Refining a minibinder against a MORN repeat protein

The target was a MORN repeat protein from Sphingobacterium, possibly just one domain of it. Its binding site lay mostly on beta strands, with hydrophobic side chains among polar and charged ones.

Target sequence: MSKENLNSPFKIIISNGITYREDDPKTPYSGAFNWTAVDGSAITSVYEDGFLVTQLITDNGLARSKTLFRKDRSQEITIYDDNGDIYIRNQIVDGKLDGMTEIYTDGVLLITTEFKKGRKNGECIVYHADGSINKREYYLNDVKQD

Starting binder, a helical design of 86 residues: MEEEKDEREETLHEEEYPKAFFFYLFRGLKKKFDKLVDKYFKDGDPDDDDELFEAFMDIFDEIMELSEKYSELLYELQEIEEEEEE

Structure prediction before any mutation:
Amino acid sequence: MSKENLNSPFKIIISNGITYREDDPKTPYSGAFNWTAVDGSAITSVYEDGFLVTQLITDNGLARSKTLFRKDRSQEITIYDDNGDIYIRNQIVDGKLDGMTEIYTDGVLLITTEFKKGRKNGECIVYHADGSINKREYYLNDVKQD
Amino acid sequence: MEEEKDEREETLHEEEYPKAFFFYLFRGLKKKFDKLVDKYFKDGDPDDDDELFEAFMDIFDEIMELSEKYSELLYELQEIEEEEEE
């Protein structure tokens, strides 16, 4: 029997940073929790041992974003286009871009740029559709290098 | 007729951090980005067109700023939930 994407029939609570089901408040929750935000967004949050691990946001069954929450509090955020293909993937530390960022067109990687503490720092690479390098630039603290 | 966009003013909902608002903005930036992709690969020679590359990077920077704001929204919602258990 196939089920529609509906809100979970139970409630969750958070105690000292650990998520539990309200009806099982001594066992850290592992599993999915489907809910609807105030703006109408359909959200699936996945927990492991009481910690939020992923959050998927959908609209009419199409993915809009997916976030991985790492134990070190870094995040990977993927944004999808209107066809459900990956468009953007970012690495975030302390609310700032930190690591590899990726932009895709029609599901194909087009640009990567390295970030540190919110600033371009490292290589910026533009790719051909076949994955070979089209252009390579280097940035130091947002300043393009020769 | 078929254009039922922006039923709500985007500035009125920033304090509530609505996710639909962010996806509307991401969509707009994608449209700008896709136009440059067409020029970069169809109308220009990437090896000889630093201005087109810089235009790519300007839109890239806008996308990255929006991504950081979205990440802040996700962190703030998580912190509010933790505090309510106290």

All structures and shifts in binding came from computation, and none was checked by experiment. Each trial made replacements in the incumbent, the best binder so far, and was compared with it.

Trial 1 made A20E, F53I and S67R, and the model found binding far less likely. No reliable pose emerged, leaving the cause uncertain. Originally, Ala20's backbone had hydrogen-bonded to target Asp39, Phe53 had rested on target Val126, Lys135 and Glu137, and Ser67 had hydrogen-bonded to target Asn90. Arginine may have been too bulky there.

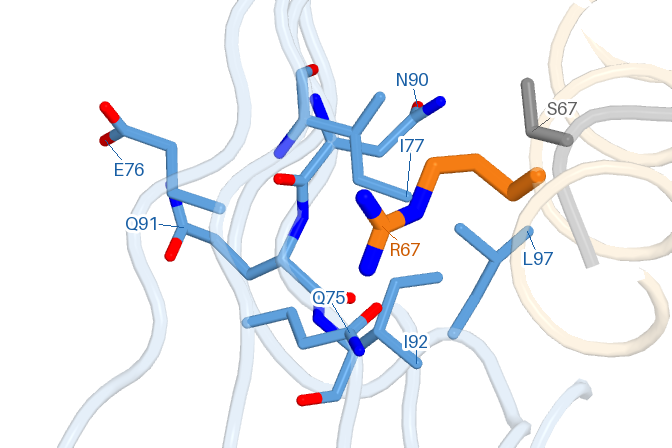
S67R overlaid on the earlier pose near target Asn90, with the old side chain gray, the new orange and target residues blue. Dashes in these pictures mark polar contacts in a single prediction; only those that persist from model to model count as bonds in the text.

Trial 2, F56L and Y70F, was more likely to bind by the model and became the incumbent. In the third helix, position 70 lost its hydrogen bond to target Ser65 but kept packing there and on Ile77 and Ile79. Position 56 still only grazed target Ile111. New contacts elsewhere, including the binder's Tyr40 and Phe41 with target Asn134, may have helped.

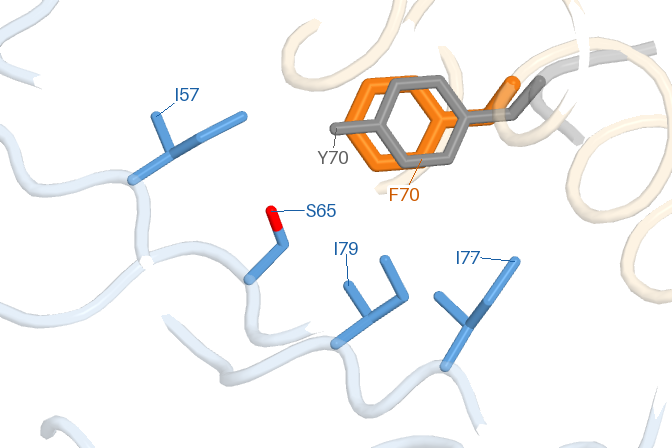
Y70F beside target Ser65, Ile77 and Ile79.

With M57A and E82R in trial 3, the predicted likelihood of binding fell sharply. Alanine lost methionine's contact with target Cys124, while position 82 lay against target Ile14 before and after. The missing hydrophobic packing was a plausible cause.

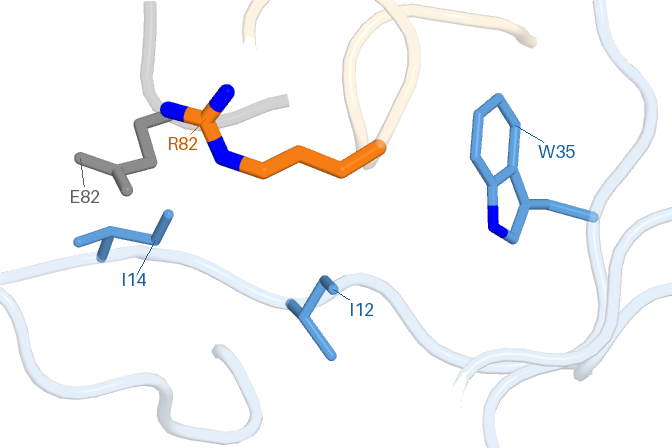
E82R near target Ile12, Ile14 and Trp35, with the old binder overlaid on the new pose.

Trial 4 paired K19H with L29D and left modelled binding about the same, so the incumbent stayed. In the second helix, histidine kept the backbone hydrogen bond to target Asp39 but gave up lysine's salt bridge, which was apparently dispensable. Position 29 hardly met the target either way.

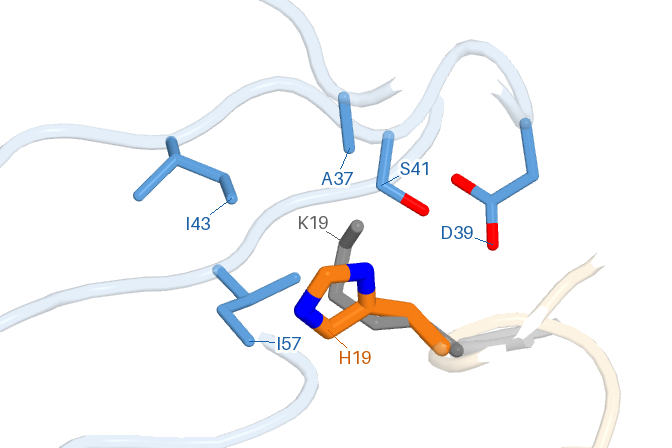
K19H near target Asp39, Ser41 and Ile57.

G28V, L74N and E85R, in trial 5, made binding more likely in the model and were carried forward. Asn74 hydrogen-bonded to target Gln55 and Thr67, polar side chains that leucine had only brushed. Arg85 reached target Phe33, where glutamate had held no lasting contact. Position 28 stayed off the interface. The gain could not be assigned to one replacement.

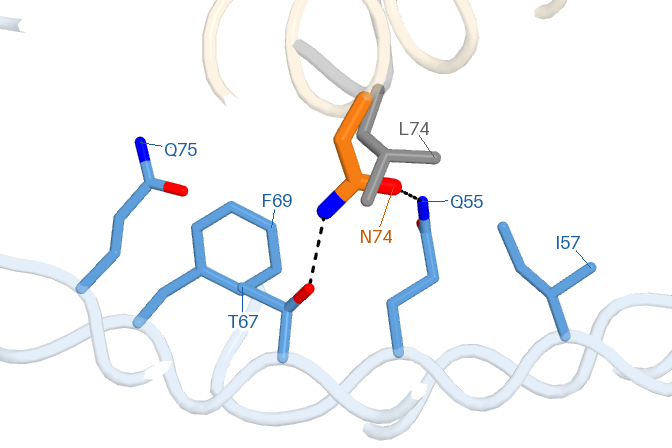
L74N near target Gln55 and Thr67.

Trial 6 introduced K19R and F60H, giving a new incumbent that the model judged more likely to bind. Arg19 kept lysine's salt bridge and backbone hydrogen bond to target Asp39. His60 still packed on target Ile103 and Thr113, exchanged Phe115 for Ile111, and hydrogen-bonded to Thr113. A ring with polar atoms may suit this threonine among isoleucines. The binder's Asp34 also gained a hydrogen bond to target Thr105.

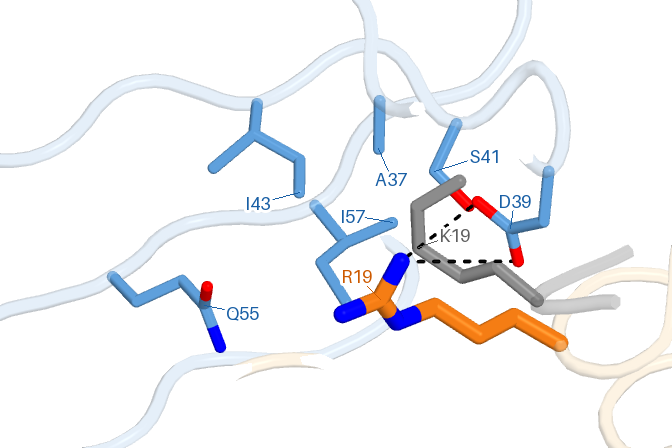
K19R beside target Asp39 and Ser41.

Trial 7 combined F23L, V37E and F41H and was much less likely to bind, by the model. Leu23 kept target Arg64 but lost Ile57 and Ser65. His41 traded packing on target Leu110, His128 and Asn134 for a hydrogen bond to Tyr127's backbone. Glu37 put a charge against target Leu110, probably a poor substitute for valine.

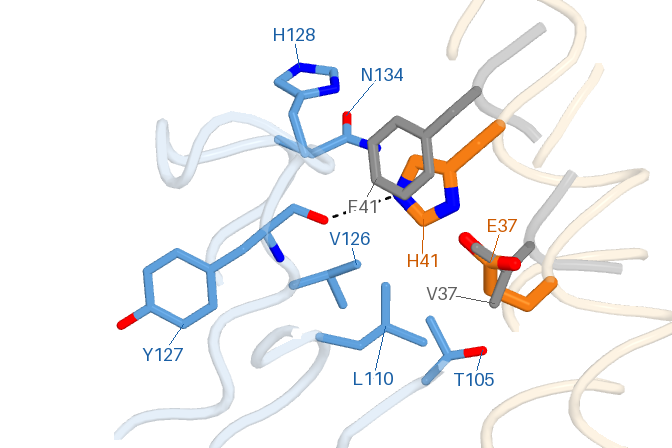
F41H and V37E around target Leu110, Tyr127 and Asn134.

Modelled binding also became far less likely in trial 8, with L29D, F33M and D34T. Met33 kept only Leu110 of the target's Ile103, Leu110 and Ile111 cluster, and Thr34 lost the hydrogen bond to target Thr105. Since the peripheral L29D had been tolerated in trial 4, these losses were the likelier causes.

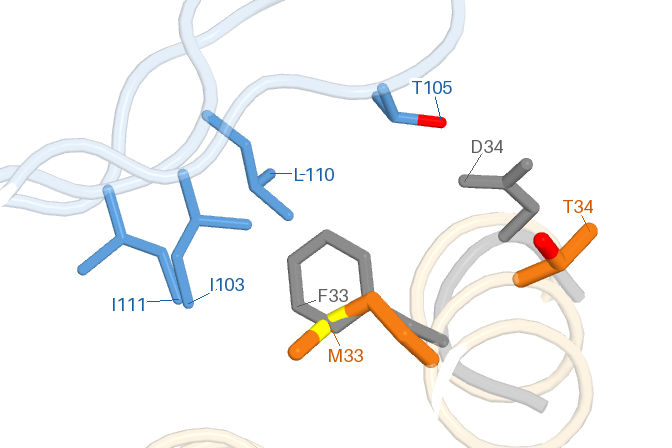
F33M and D34T near target Ile103, Thr105, Leu110 and Ile111.

Trial 9 brought F23Y and K30L, and a steep drop in the predicted chance of binding. Tyr23 kept phenylalanine's partners and added a hydrogen bond to target Ser65. Leu30 still touched target Asp81 and Tyr87, but the binder's backbone hydrogen bonds to Tyr87, from positions 26 and 30, disappeared. Losing those, and a positive charge near Asp81, may have outweighed the addition.

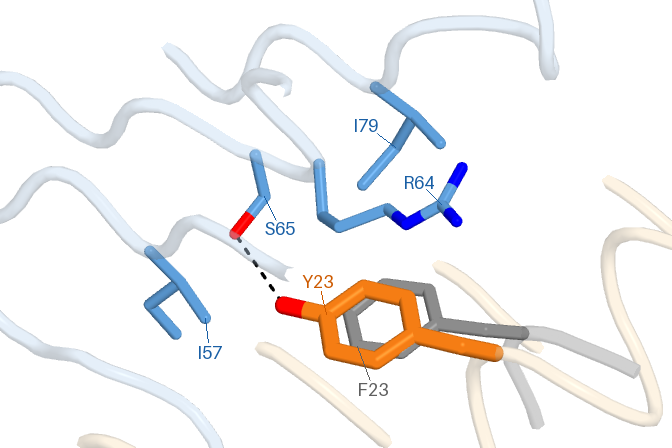
F23Y beside target Ile57, Arg64 and Ser65.

F23L and M64A made trial 10 less likely to bind, according to the model. Leu23 again touched only target Arg64. Methionine at 64 had spanned target Thr101, Ile103 and Phe115, whereas alanine reached just Phe115. Both smaller side chains probably left space unfilled.

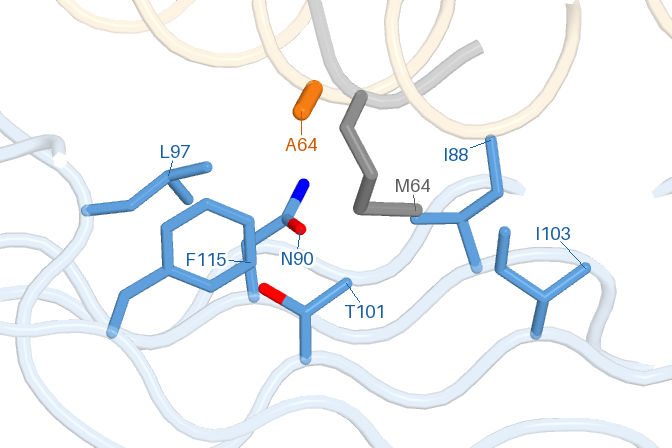
M64A near target Thr101, Ile103 and Phe115.

For trial 11, M64I and F70T, the model again made binding less likely. Ile64 missed target Ile103, and Thr70 merely skimmed target Ile79, abandoning Ser65 and Ile77. Short, branched side chains seemed to lack the necessary reach.

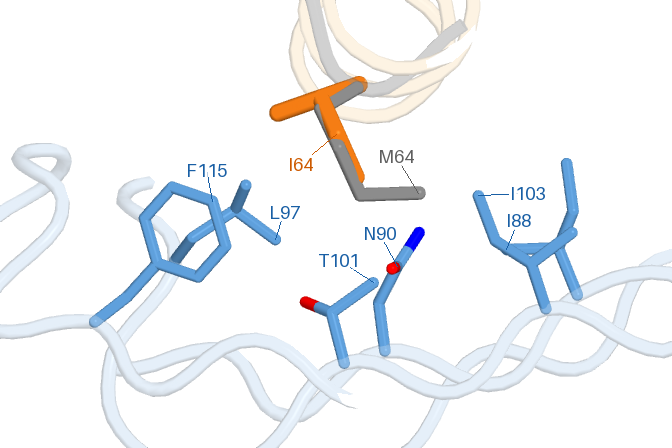
M64I near target Thr101, Ile103 and Phe115.

Trial 12 used F33V and D61E, which lowered the computed likelihood of binding. Glu61 preserved the salt bridge to target Lys120, but Val33 withdrew from target Ile103 and Ile111 and scarcely reached Leu110. That pointed to the lost ring as the likelier cause.

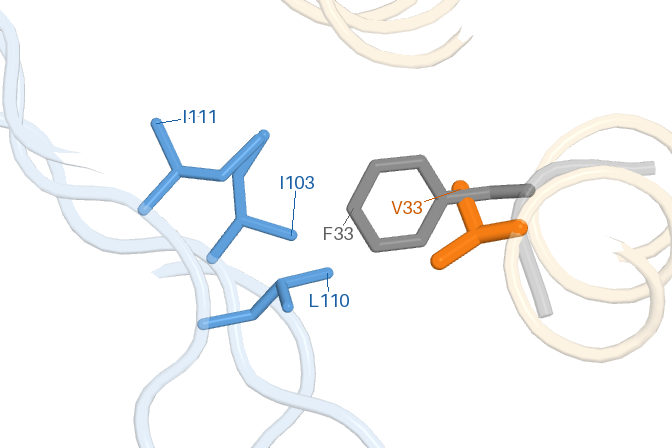
F33V facing target Ile103, Leu110 and Ile111.

In trial 13, K30E, F33W and E84Q gave a design less likely to bind by the model. Glu30 placed a negative charge near target Asp81, presumably a repulsive pairing. Trp33 lost target Leu110 and hydrogen-bonded to Thr105, while the binder's Asp34 lost its own bond to that threonine. Position 84 remained marginal.

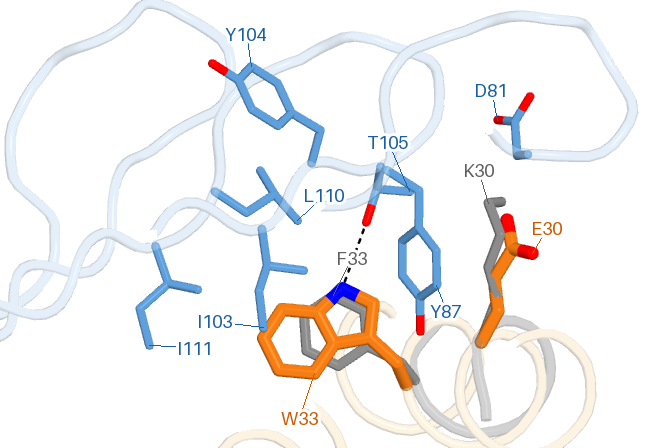
F33W and K30E near target Asp81, Tyr87, Thr105 and Leu110.

Trial 14, F26Y and F70Y, was about as likely to bind as the incumbent in the model and was not kept. Tyr26 retained packing on target Ile79, Tyr87 and Ile88 without the backbone hydrogen bond, and Tyr70 regained the bond to target Ser65. Either ring seemed acceptable at both positions, cautioning against crediting trial 2 to Y70F alone.

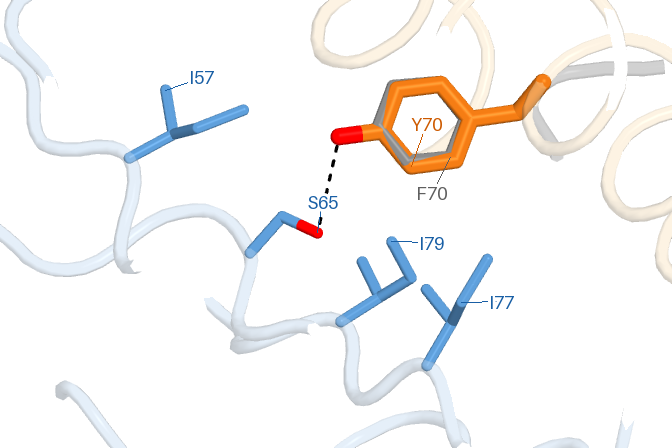
F70Y beside target Ser65, Ile77 and Ile79.

E68S and Q78L, in trial 15, barely moved the binding prediction, and the incumbent remained. Ser68 gave up glutamate's packing on the target's Lys96 and Leu97 loop and its hydrogen bond to Leu97's backbone. Leu78 covered target Leu52 and Phe69 as glutamine had.

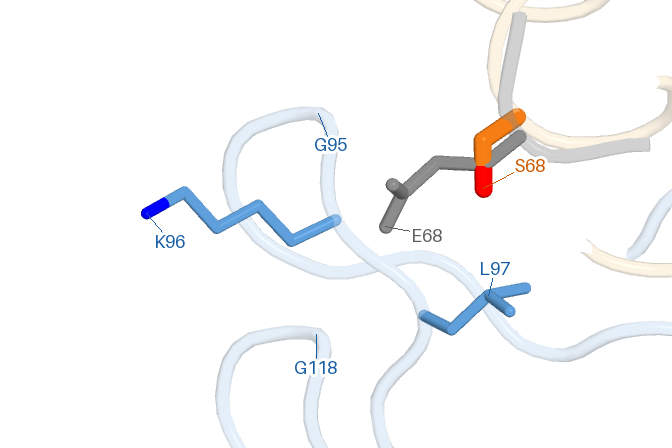
E68S near target Lys96 and Leu97.

Trial 16 made E16I and E68R, with no real change in the modelled chance of binding and no new incumbent. Ile16, in the first helix, lost a faint contact with target Asp39, and Arg68 had no lasting partner. Tolerance of this charge reversal suggested that Glu68's loop contacts contributed little.

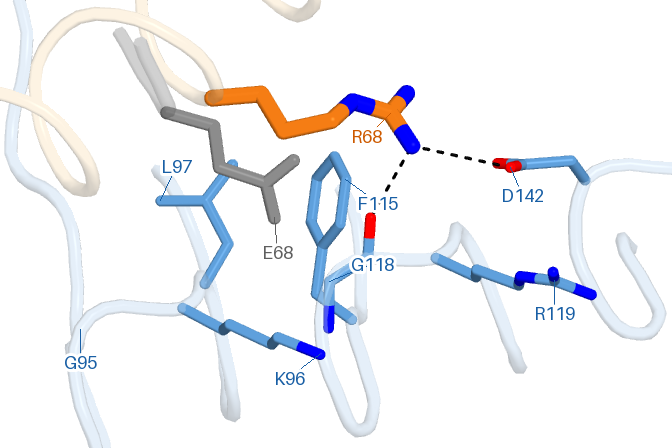
E68R near target Lys96 and Leu97.

After F23W, K30V and M64D in trial 17, the model considered binding far less likely. Trp23 exchanged target Ile57 for Ile79, and Val30 lost target Asp81 and the backbone hydrogen bond to Tyr87. Asp64 left target Thr101 and Ile103 and set a charge against Leu97 and Phe115, probably a costly place to shed water.

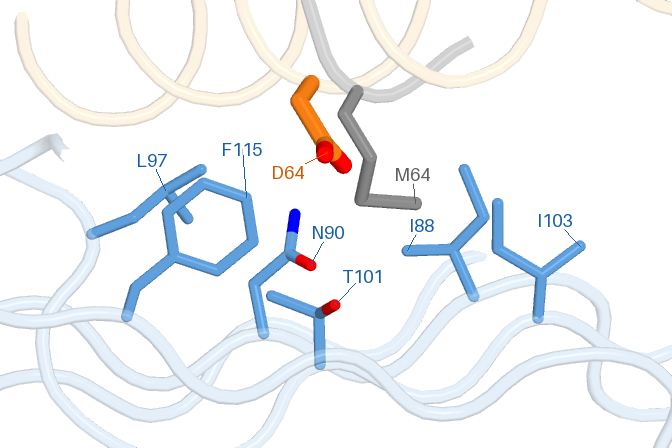
M64D among target Leu97, Thr101, Ile103 and Phe115.

Trial 18, with E16L, F23M and E68A, left predicted binding essentially unchanged and was not adopted. Leu16 made no lasting contact, and Ala68 kept only packing on target Leu97. Met23 held target Arg64 and Ser65 without Ile57, suggesting that losing Ile57 alone did not explain the earlier setbacks involving position 23.

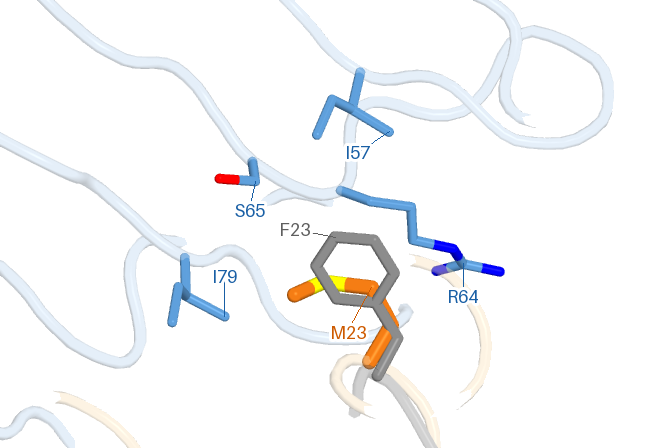
F23M near target Ile57, Arg64 and Ser65.

The best design overall came from trial 6 and carried K19R, G28V, F56L, F60H, Y70F, L74N and E85R. By the model, it was far more likely to bind than the start, with a confidently predicted interface.

Final binder: MEEEKDEREETLHEEEYPRAFFFYLFRVLKKKFDKLVDKYFKDGDPDDDDELFEALMDIHDEIMELSEKFSELNYELQEIEEEERE

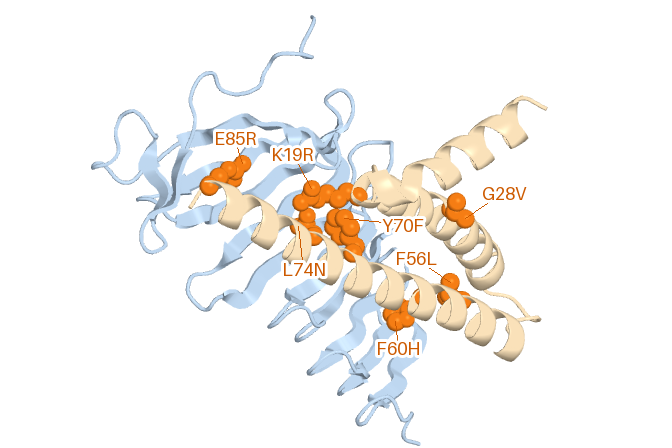
The final complex, with the target pale blue, the binder pale orange and changed side chains as orange spheres.

The predictions favored large hydrophobic side chains on the binder's second and third helices, although grouped replacements made individual contributions uncertain. They preferred Phe33 on target Ile103, Leu110 and Ile111, Val37 and Phe41 on target Leu110, Met57 on target Cys124, and Met64 across target Thr101, Ile103 and Phe115. Phenylalanine or tyrosine suited positions 26 and 70, around target Ile79, and phenylalanine or methionine suited 23.

Favored polar residues had matching partners: the binder's Arg19, Lys30, Asp34, His60 and Ser67 met target Asp39, Asp81, Thr105, Thr113 and Asn90, respectively. Positions 16, 68 and 78 appeared permissive. The predictions argued against shrinking the main packing residues, placing acids on hydrophobic patches or beside target Asp81, and trading established packing for an extra hydrogen bond.